Interviewer: The target is a four helix bundle protein from Gammaproteobacteria: MAASLTRRYEHRKEIGVERDSLILYAKIEALFFQVYPTFKSYPKSETHGLCRRIKDMFISLLEAVGQAKEVASKRKLYLQQAAGYIQNIVSMFRLSRHQRYISRGFFEQLDIKITEIKKILVGFMRSVSRTRQTP

The starting minibinder is: GKLSFEDINKKFLELIKDLDEDVQFAVQILIMSDPKNYFEDNEEEFNNEKKRDKALKKFGKKQEKKYKDGEFKELYEIGKKVIEKALKEVQ

Computed backbone of the complex, before any changes:
Amino acid sequence: MAASLTRRYEHRKEIGVERDSLILYAKIEALFFQVYPTFKSYPKSETHGLCRRIKDMFISLLEAVGQAKEVASKRKLYLQQAAGYIQNIVSMFRLSRHQRYISRGFFEQLDIKITEIKKILVGFMRSVSRTRQTP
Amino acid sequence: GKLSFEDINKKFLELIKDLDEDVQFAVQILIMSDPKNYFEDNEEEFNNEKKRDKALKKFGKKQEKKYKDGEFKELYEIGKKVIEKALKEVQ
Repeated sequence: MAASLTRRYEHRKEIGVERDSLILYAKIEALFFQVYPTFKSYPKSETHGLCRRIKDMFISLLEAVGQAKEVASKRKLYLQQAAGYIQNIVSMFRLSRHQRYISRGFFEQLDIKITEIKKILVGFMRSVSRTRQTP
Repeated sequence: GKLSFEDINKKFLELIKDLDEDVQFAVQILIMSDPKNYFEDNEEEFNNEKKRDKALKKFGKKQEKKYKDGEFKELYEIGKKVIEKALKEVQ
């Protein structure tokens, strides 16, 4: 009886993790698809500079979210890494705006989407942290 | 002396250490990781106390609009109080 109830509780937690990670992944991927065409407007000097770094940060972010889904023992660590990648992406967008590679209006659209992603990530991390089993 | 974002961030991180880990994570993401280039473009303004206070109020109003819903409003208010205290303590 007690072992069966524990398994159902843990199963429900993993269903929530699956849902939250898939939502987060989809939102990040959609943002990446929105940003990707704008790299054509960056100077050629940035192809292997800022453009490459932004692409790498998005790929790393998607990988971290995927790992948070798949590796329960390191889930919190991967969500913390995802937060770090989001911060780097924001910094790169601020630099892009400062260099005028993207318009202020486009940057404001990115900020809205990033804010949504941050909220989902925070909710996910809090759920993982608050529902962690003590002994 | 001249204020440094590094000094403010360091003090902020010290001040949140007593909060639950999930709250620490949330406040860092919501408050410290999303300033729009406000102070990068306004370094002189940042280092003038009167202009800085006015600018922080304006920035704070923008952030309140982002985080007005449910528990995010409470998390934002916690972070706001901590950043204001950090600014006082590093001056």

Designer: Every structure and outcome here comes from a computer prediction, with nothing measured in a lab.

Interviewer: The first candidate is F72Y, at a binder loop residue resting against target K119 and V122. Does it weaken predicted binding?

Designer: No, predicted binding looks unaffected. Tyrosine keeps both contacts and adds a hydrogen bond to the backbone of target K119, apparently worth little. The starting design remains the reference, the best so far.

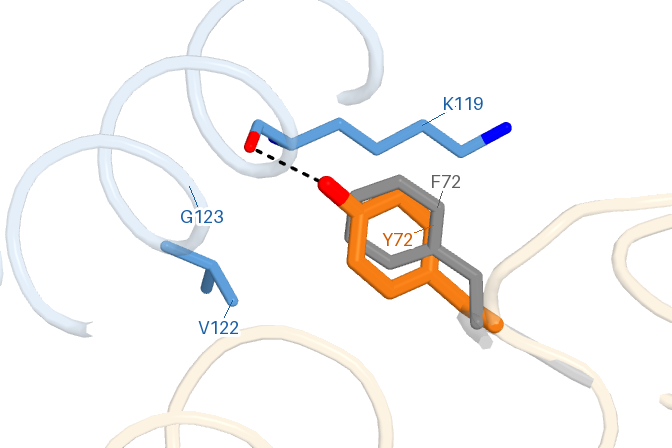
F72Y near target K119, V122 and G123, with the old side chain gray, the new one orange and target residues blue. Here and below, any dashes link polar atoms that lie close in one sampled model; the description keeps to bonds found in a majority of the models.

Interviewer: Binder Y67, in helix 4, lies against target T115 and K119. True or false: with Y67F, predicted binding falls below the reference's.

Designer: True, far below. The candidate cannot be placed reliably, so its contacts are unknown. Only a hydroxyl is removed, suggesting that this group supports the interface or the binder's fold.

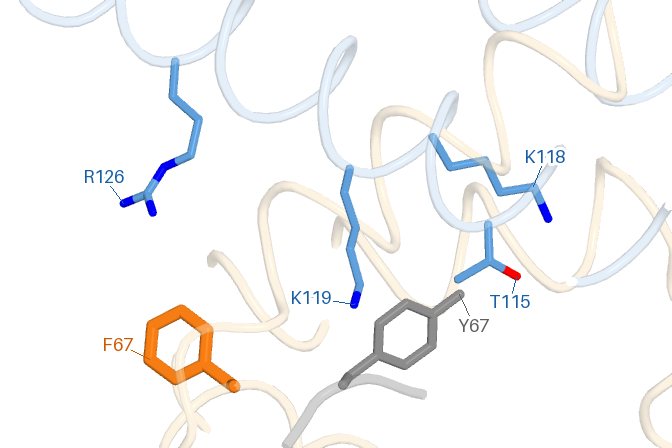
Y67F laid onto the reference pose, near target T115, K118 and K119.

Interviewer: Binder I29, in helix 2, touches target A83, K118 and V122. Does I29V leave predicted binding intact?

Designer: Yes, and it is predicted to improve it, so this becomes the reference. Valine keeps target K118 and V122 and gives up A83. Being a carbon smaller, it may let the helix settle more comfortably.

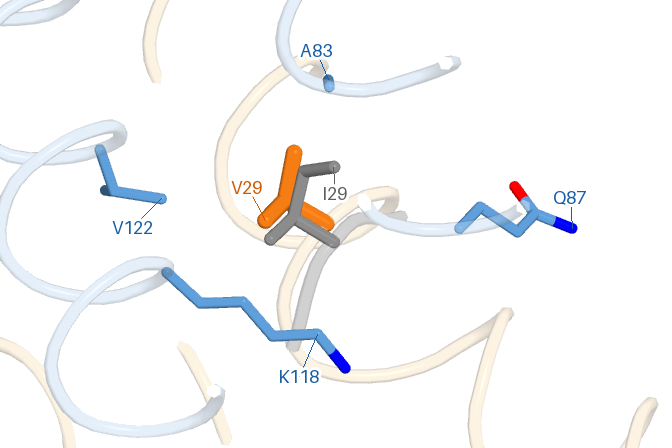
I29V beside target A83, Q87, K118 and V122.

Interviewer: With V29 in place, binder F72 still meets target K119 and V122. Does F72Y strengthen the modelled hold on the target?

Designer: No, predicted binding gets weaker. Tyrosine again bonds to the backbone of target K119 but leaves V122, while binder E71 and L75 lose target R126. Accommodating the hydroxyl may shift the loop in this background.

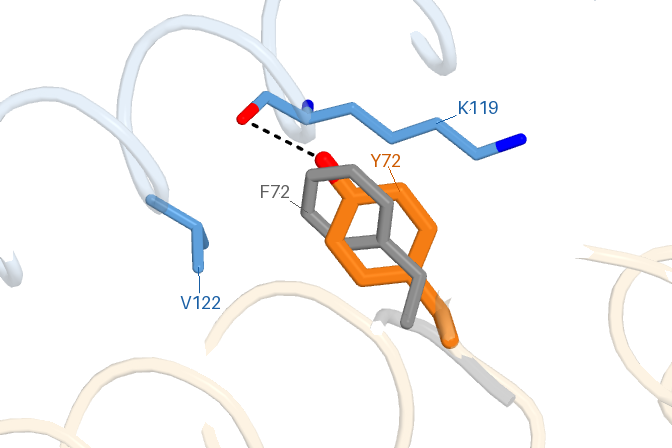
F72Y beside target K119 and V122.

Interviewer: Binder V23, in helix 2, only grazes target R126. Does V23Y leave predicted affinity intact?

Designer: No, predicted affinity drops sharply. Tyrosine makes no better contact, and binder E71 loses its salt bridge to target R126. The bulky ring may disturb neighbouring parts of the binder.

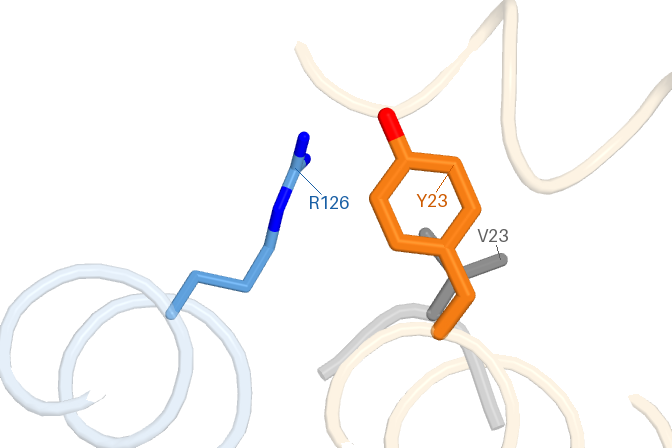
V23Y beside target R126.

Interviewer: Binder L75, in helix 5, leans on target R126. Does L75N weaken predicted binding?

Designer: Yes, the predicted loss is large, and there is no dependable pose to read contacts from. Asparagine is polar and less suited to helices than leucine, so it may unsettle the binder's own packing.

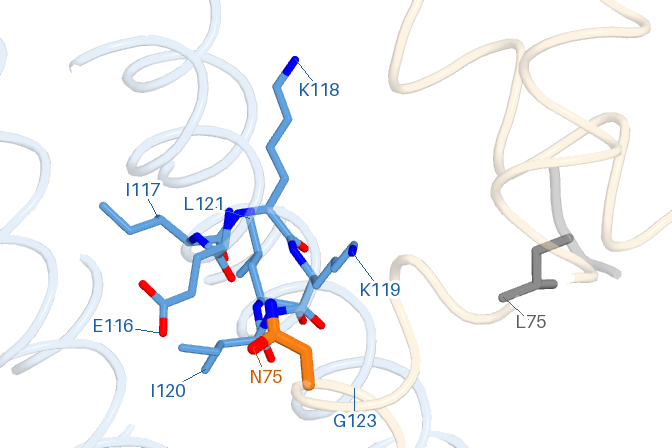
L75N laid onto the reference pose, with target K118, K119 and G123.

Interviewer: Binder F25, in helix 2, nestles among target L79, Q80, A83, L121, V122 and M125. True or false: F25Y is expected to bind less well than the reference.

Designer: True, much less well in the prediction. Tyrosine retains only target Q80 and M125, and the bridge from binder E71 to target R126 goes. This largely hydrophobic pocket probably has little room for a polar hydroxyl.

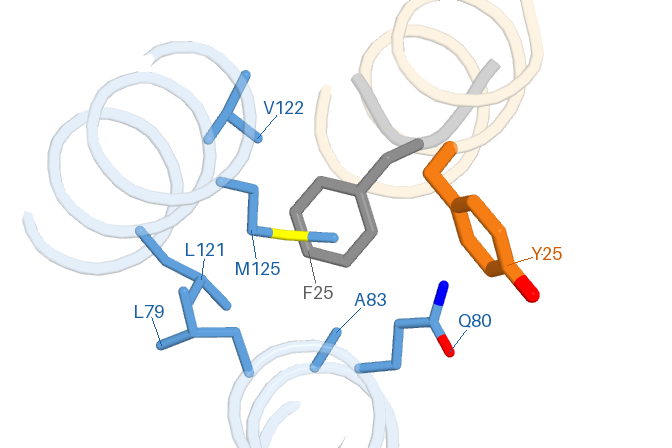
F25Y among target L79, Q80, A83, L121, V122 and M125.

Interviewer: Binder D22, in helix 2, sits against target R126 and forms a salt bridge with it. Does D22W leave predicted binding intact?

Designer: Yes, and predicted binding improves, making this the reference. Tryptophan lies against target R126 and S129, although binder L75 loses its R126 contact. A broad ring covering the arginine may be worth more than a salt bridge that competes with water.

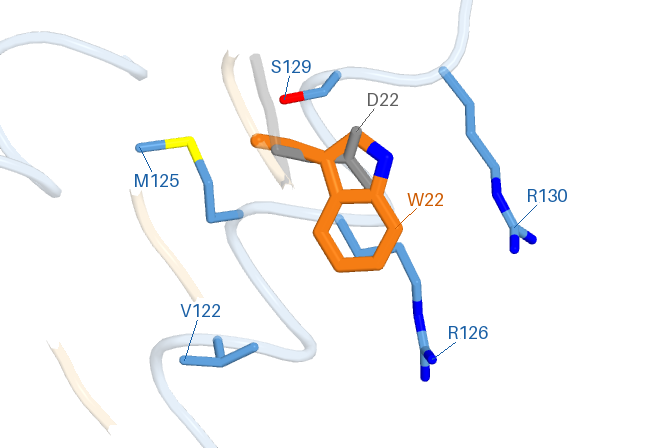
D22W near target V122, M125, R126 and S129.

Interviewer: Binder F25 still fills its pocket, from target L79 across to M125. Does F25I strengthen the modelled grip?

Designer: No, predicted binding weakens. Isoleucine reaches only target Q80 and M125. Contacts appear elsewhere, including binder E21 with target Q80, but binder V29 loses target V122. Hydrophobicity alone seems insufficient, and the pocket probably needs phenylalanine's shape and reach.

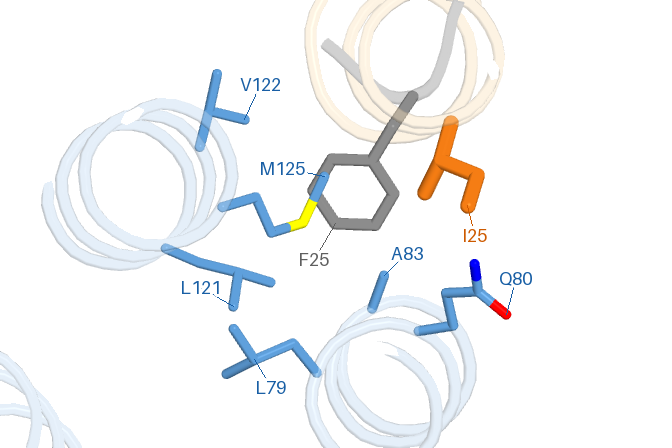
F25I among target L79, Q80, A83, L121, V122 and M125.

Interviewer: Binder S33, in helix 2, hydrogen bonds to target K118. Does S33A leave predicted affinity unchanged?

Designer: No, predicted affinity rises greatly, and this becomes the reference. Alanine meets target Q87 through packing and a backbone hydrogen bond, and binder D34 also bonds to Q87. Target R94 gains binder Y38 and a backbone bond with binder N37, while losing N37's packing and its bridge to binder E40. Alanine favors helices and may seat this stretch better.

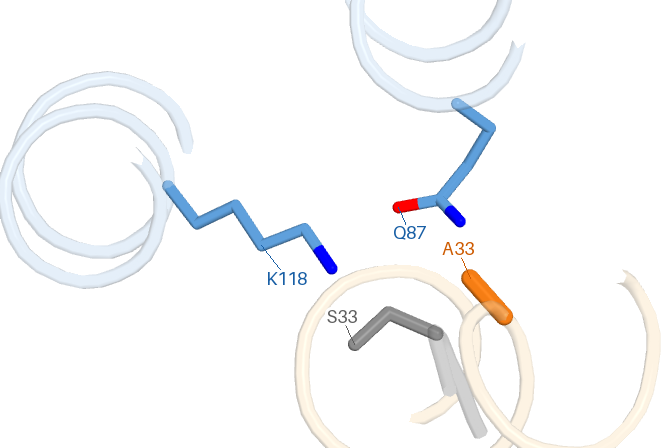
S33A beside target Q87 and K118.

Interviewer: Binder A33 now rests on target Q87. Does A33P weaken predicted binding?

Designer: Yes, predicted binding falls steeply. Proline only brushes target Q87 and K118, and binder D34 loses its bonds to both. Lacking a backbone amide hydrogen, proline probably distorts the helix.

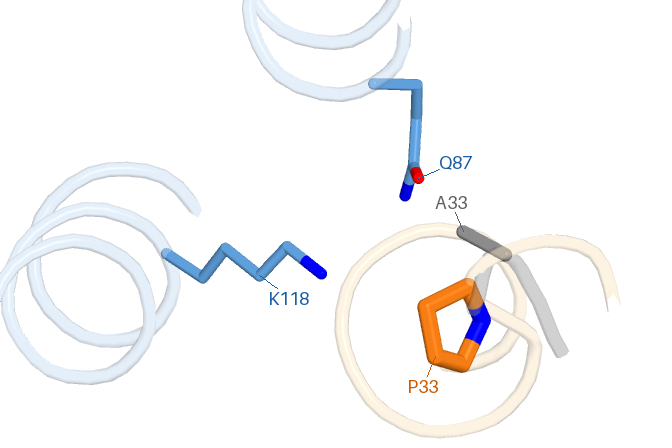
A33P beside target Q87 and K118.

Interviewer: Binder K66, in helix 4, has a salt bridge to target D111, packing and a hydrogen bond with T115, and a backbone bond with K119. True or false: K66N is predicted to bind less well.

Designer: False, it is predicted to bind about as well, and the reference stays. Asparagine keeps the packing and the backbone bond. Binder K62 takes over the bridge to target D111, which may compensate.

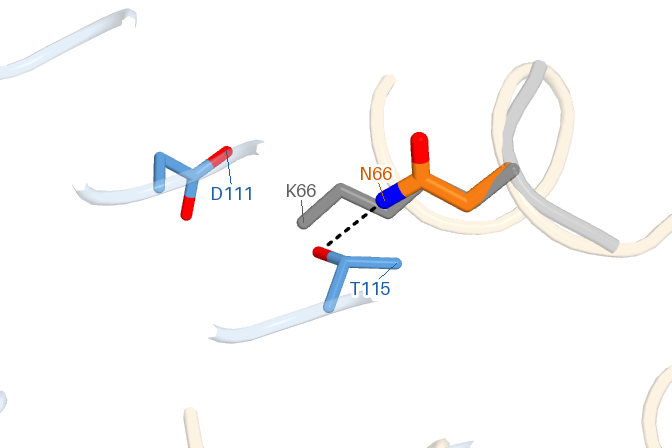
K66N beside target D111 and T115.

Interviewer: Binder E21, in helix 2, scarcely reaches target K76. Does E21P leave predicted binding intact?

Designer: Yes, predicted binding is essentially untouched, and the edit is not kept. Proline makes no lasting target contact, but there is little to lose, and helices often tolerate it near their start.

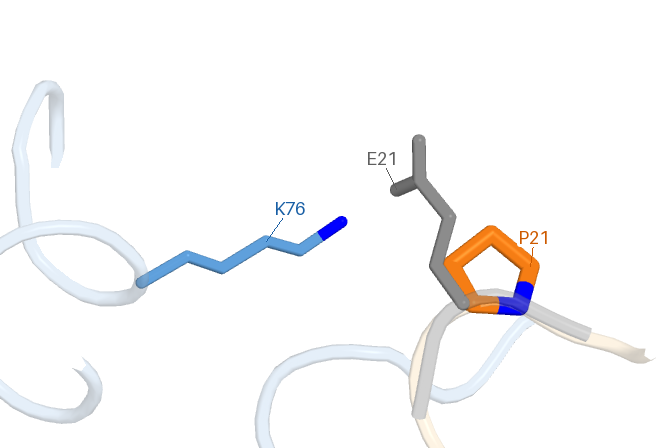
E21P beside target K76.

Interviewer: Binder N37, in helix 2, hydrogen bonds with target R94. Does N37D strengthen the predicted hold?

Designer: No, modelled binding gets weaker. Aspartate packs against target R94 and forms a salt bridge, but binder Y38 loses its contact there. The charge pair may not repay the hydrogen bonds and aromatic packing it replaces.

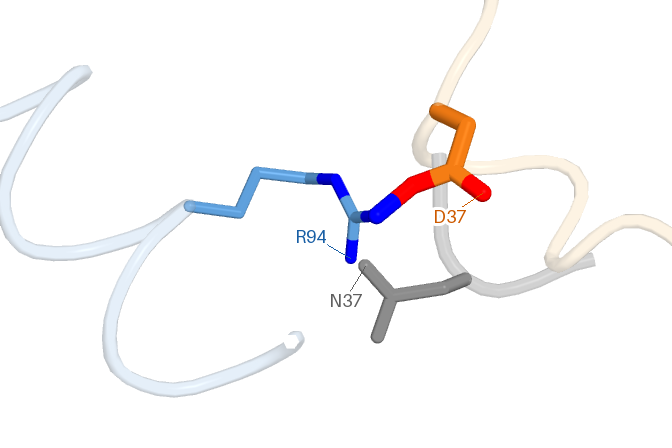
N37D beside target R94, with the old binder laid onto the new pose.

Interviewer: Back in the loop, binder F72 touches target K119 and V122. Does F72D leave predicted affinity intact?

Designer: Yes, predicted affinity is about level, so the reference stands. Aspartate loses target V122 but packs against K119 and pairs with its charge, while binder K62 bridges to target D111. These salt bridges may offset the missing ring.

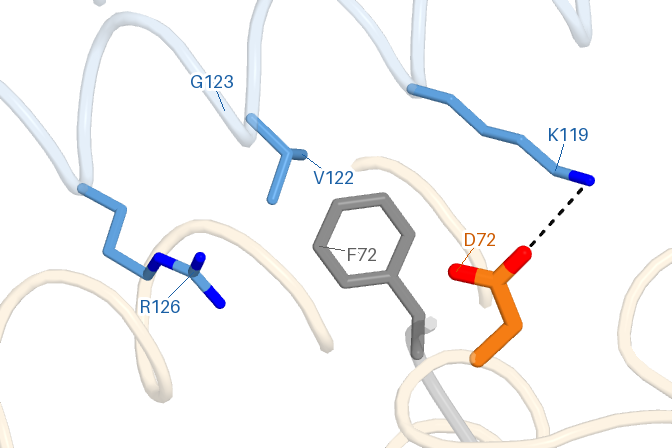
F72D near target K119, V122, G123 and R126.

Interviewer: Binder L30, in helix 2, presses against target K118 and V122. Does L30V weaken predicted binding?

Designer: Yes, the predicted drop is large. Valine hardly reaches target V122, binder Y38 leaves target R94, and binder K66 loses its hydrogen bond to target T115. Leucine's length seems necessary to span this gap.

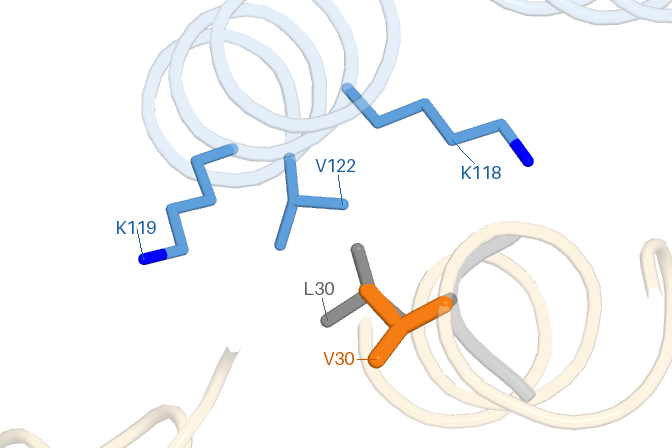
L30V near target K118, K119 and V122.

Interviewer: Binder K62, in helix 4, has no persistent target contact in the reference. True or false: K62R lowers predicted binding.

Designer: False, it is expected to bind just as well, and the reference is unchanged. Arginine finds no stable partner either, and keeping the positive charge probably disturbs little.

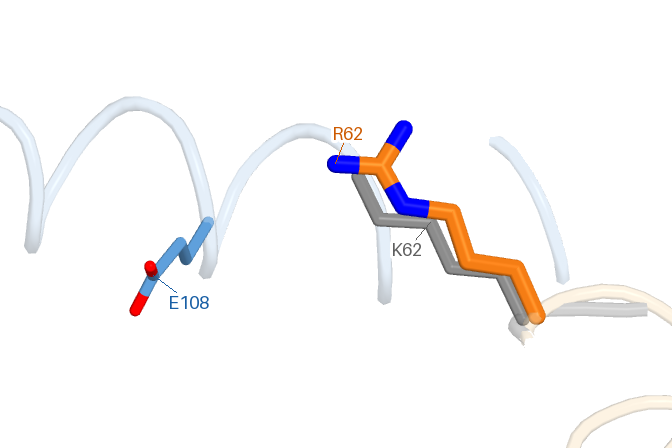
K62R with target E108.

Interviewer: Binder K66 still engages target D111, T115 and K119. Does K66G leave predicted binding intact?

Designer: No, it badly impairs predicted binding. Glycine keeps only the backbone bond with target K119, and target Q87 loses its packing with binder A33 and its bond to binder D34. Binder K62 picks up target D111, as it does with K66N, so the likelier costs are lost packing on target T115 and a floppier helix.

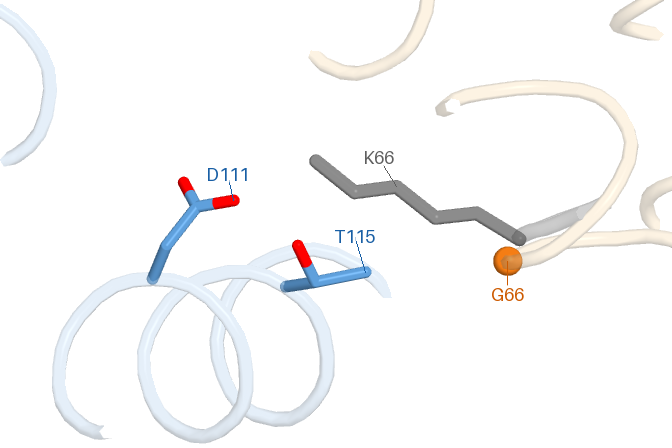
K66G beside target D111 and T115.

Interviewer: Which design is best overall?

Designer: The one carrying D22W, I29V and S33A, predicted to bind far better than the start: GKLSFEDINKKFLELIKDLDEWVQFAVQVLIMADPKNYFEDNEEEFNNEKKRDKALKKFGKKQEKKYKDGEFKELYEIGKKVIEKALKEVQ

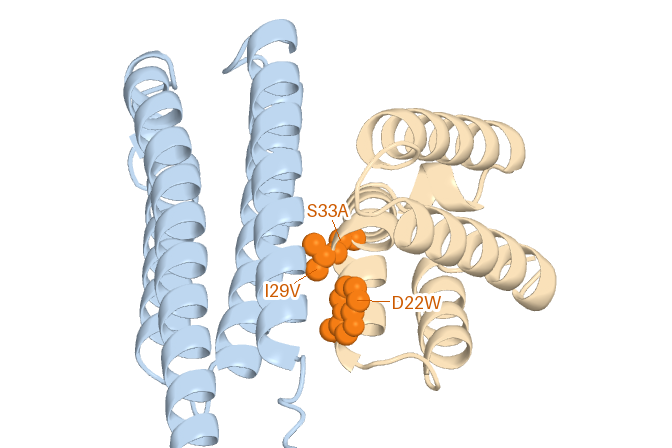
The final complex, with the target pale blue, the binder pale orange and the side chains from D22W, I29V and S33A as orange spheres.

Interviewer: What does this target want from a binder?

Designer: The predictions favor closely fitted nonpolar side chains along binder helix 2. That means tryptophan at 22 against target R126, phenylalanine at 25 in the hydrophobic pocket, compact valine at 29 and longer leucine at 30 against target K118 and V122, and alanine at 33 against target Q87. Beside target R94, they prefer binder N37 to aspartate.

In binder helix 4, they favor tyrosine at 67 and a side chain at 66 that can pack against target T115. Binder positions 21, 62 and 72 allow some change, though tyrosine at 72 can carry a cost. The predictions argue against replacing the binder's F25, shortening L30 or removing Y67's hydroxyl, and against tyrosine at 23, proline at 33, glycine at 66 and asparagine at 75.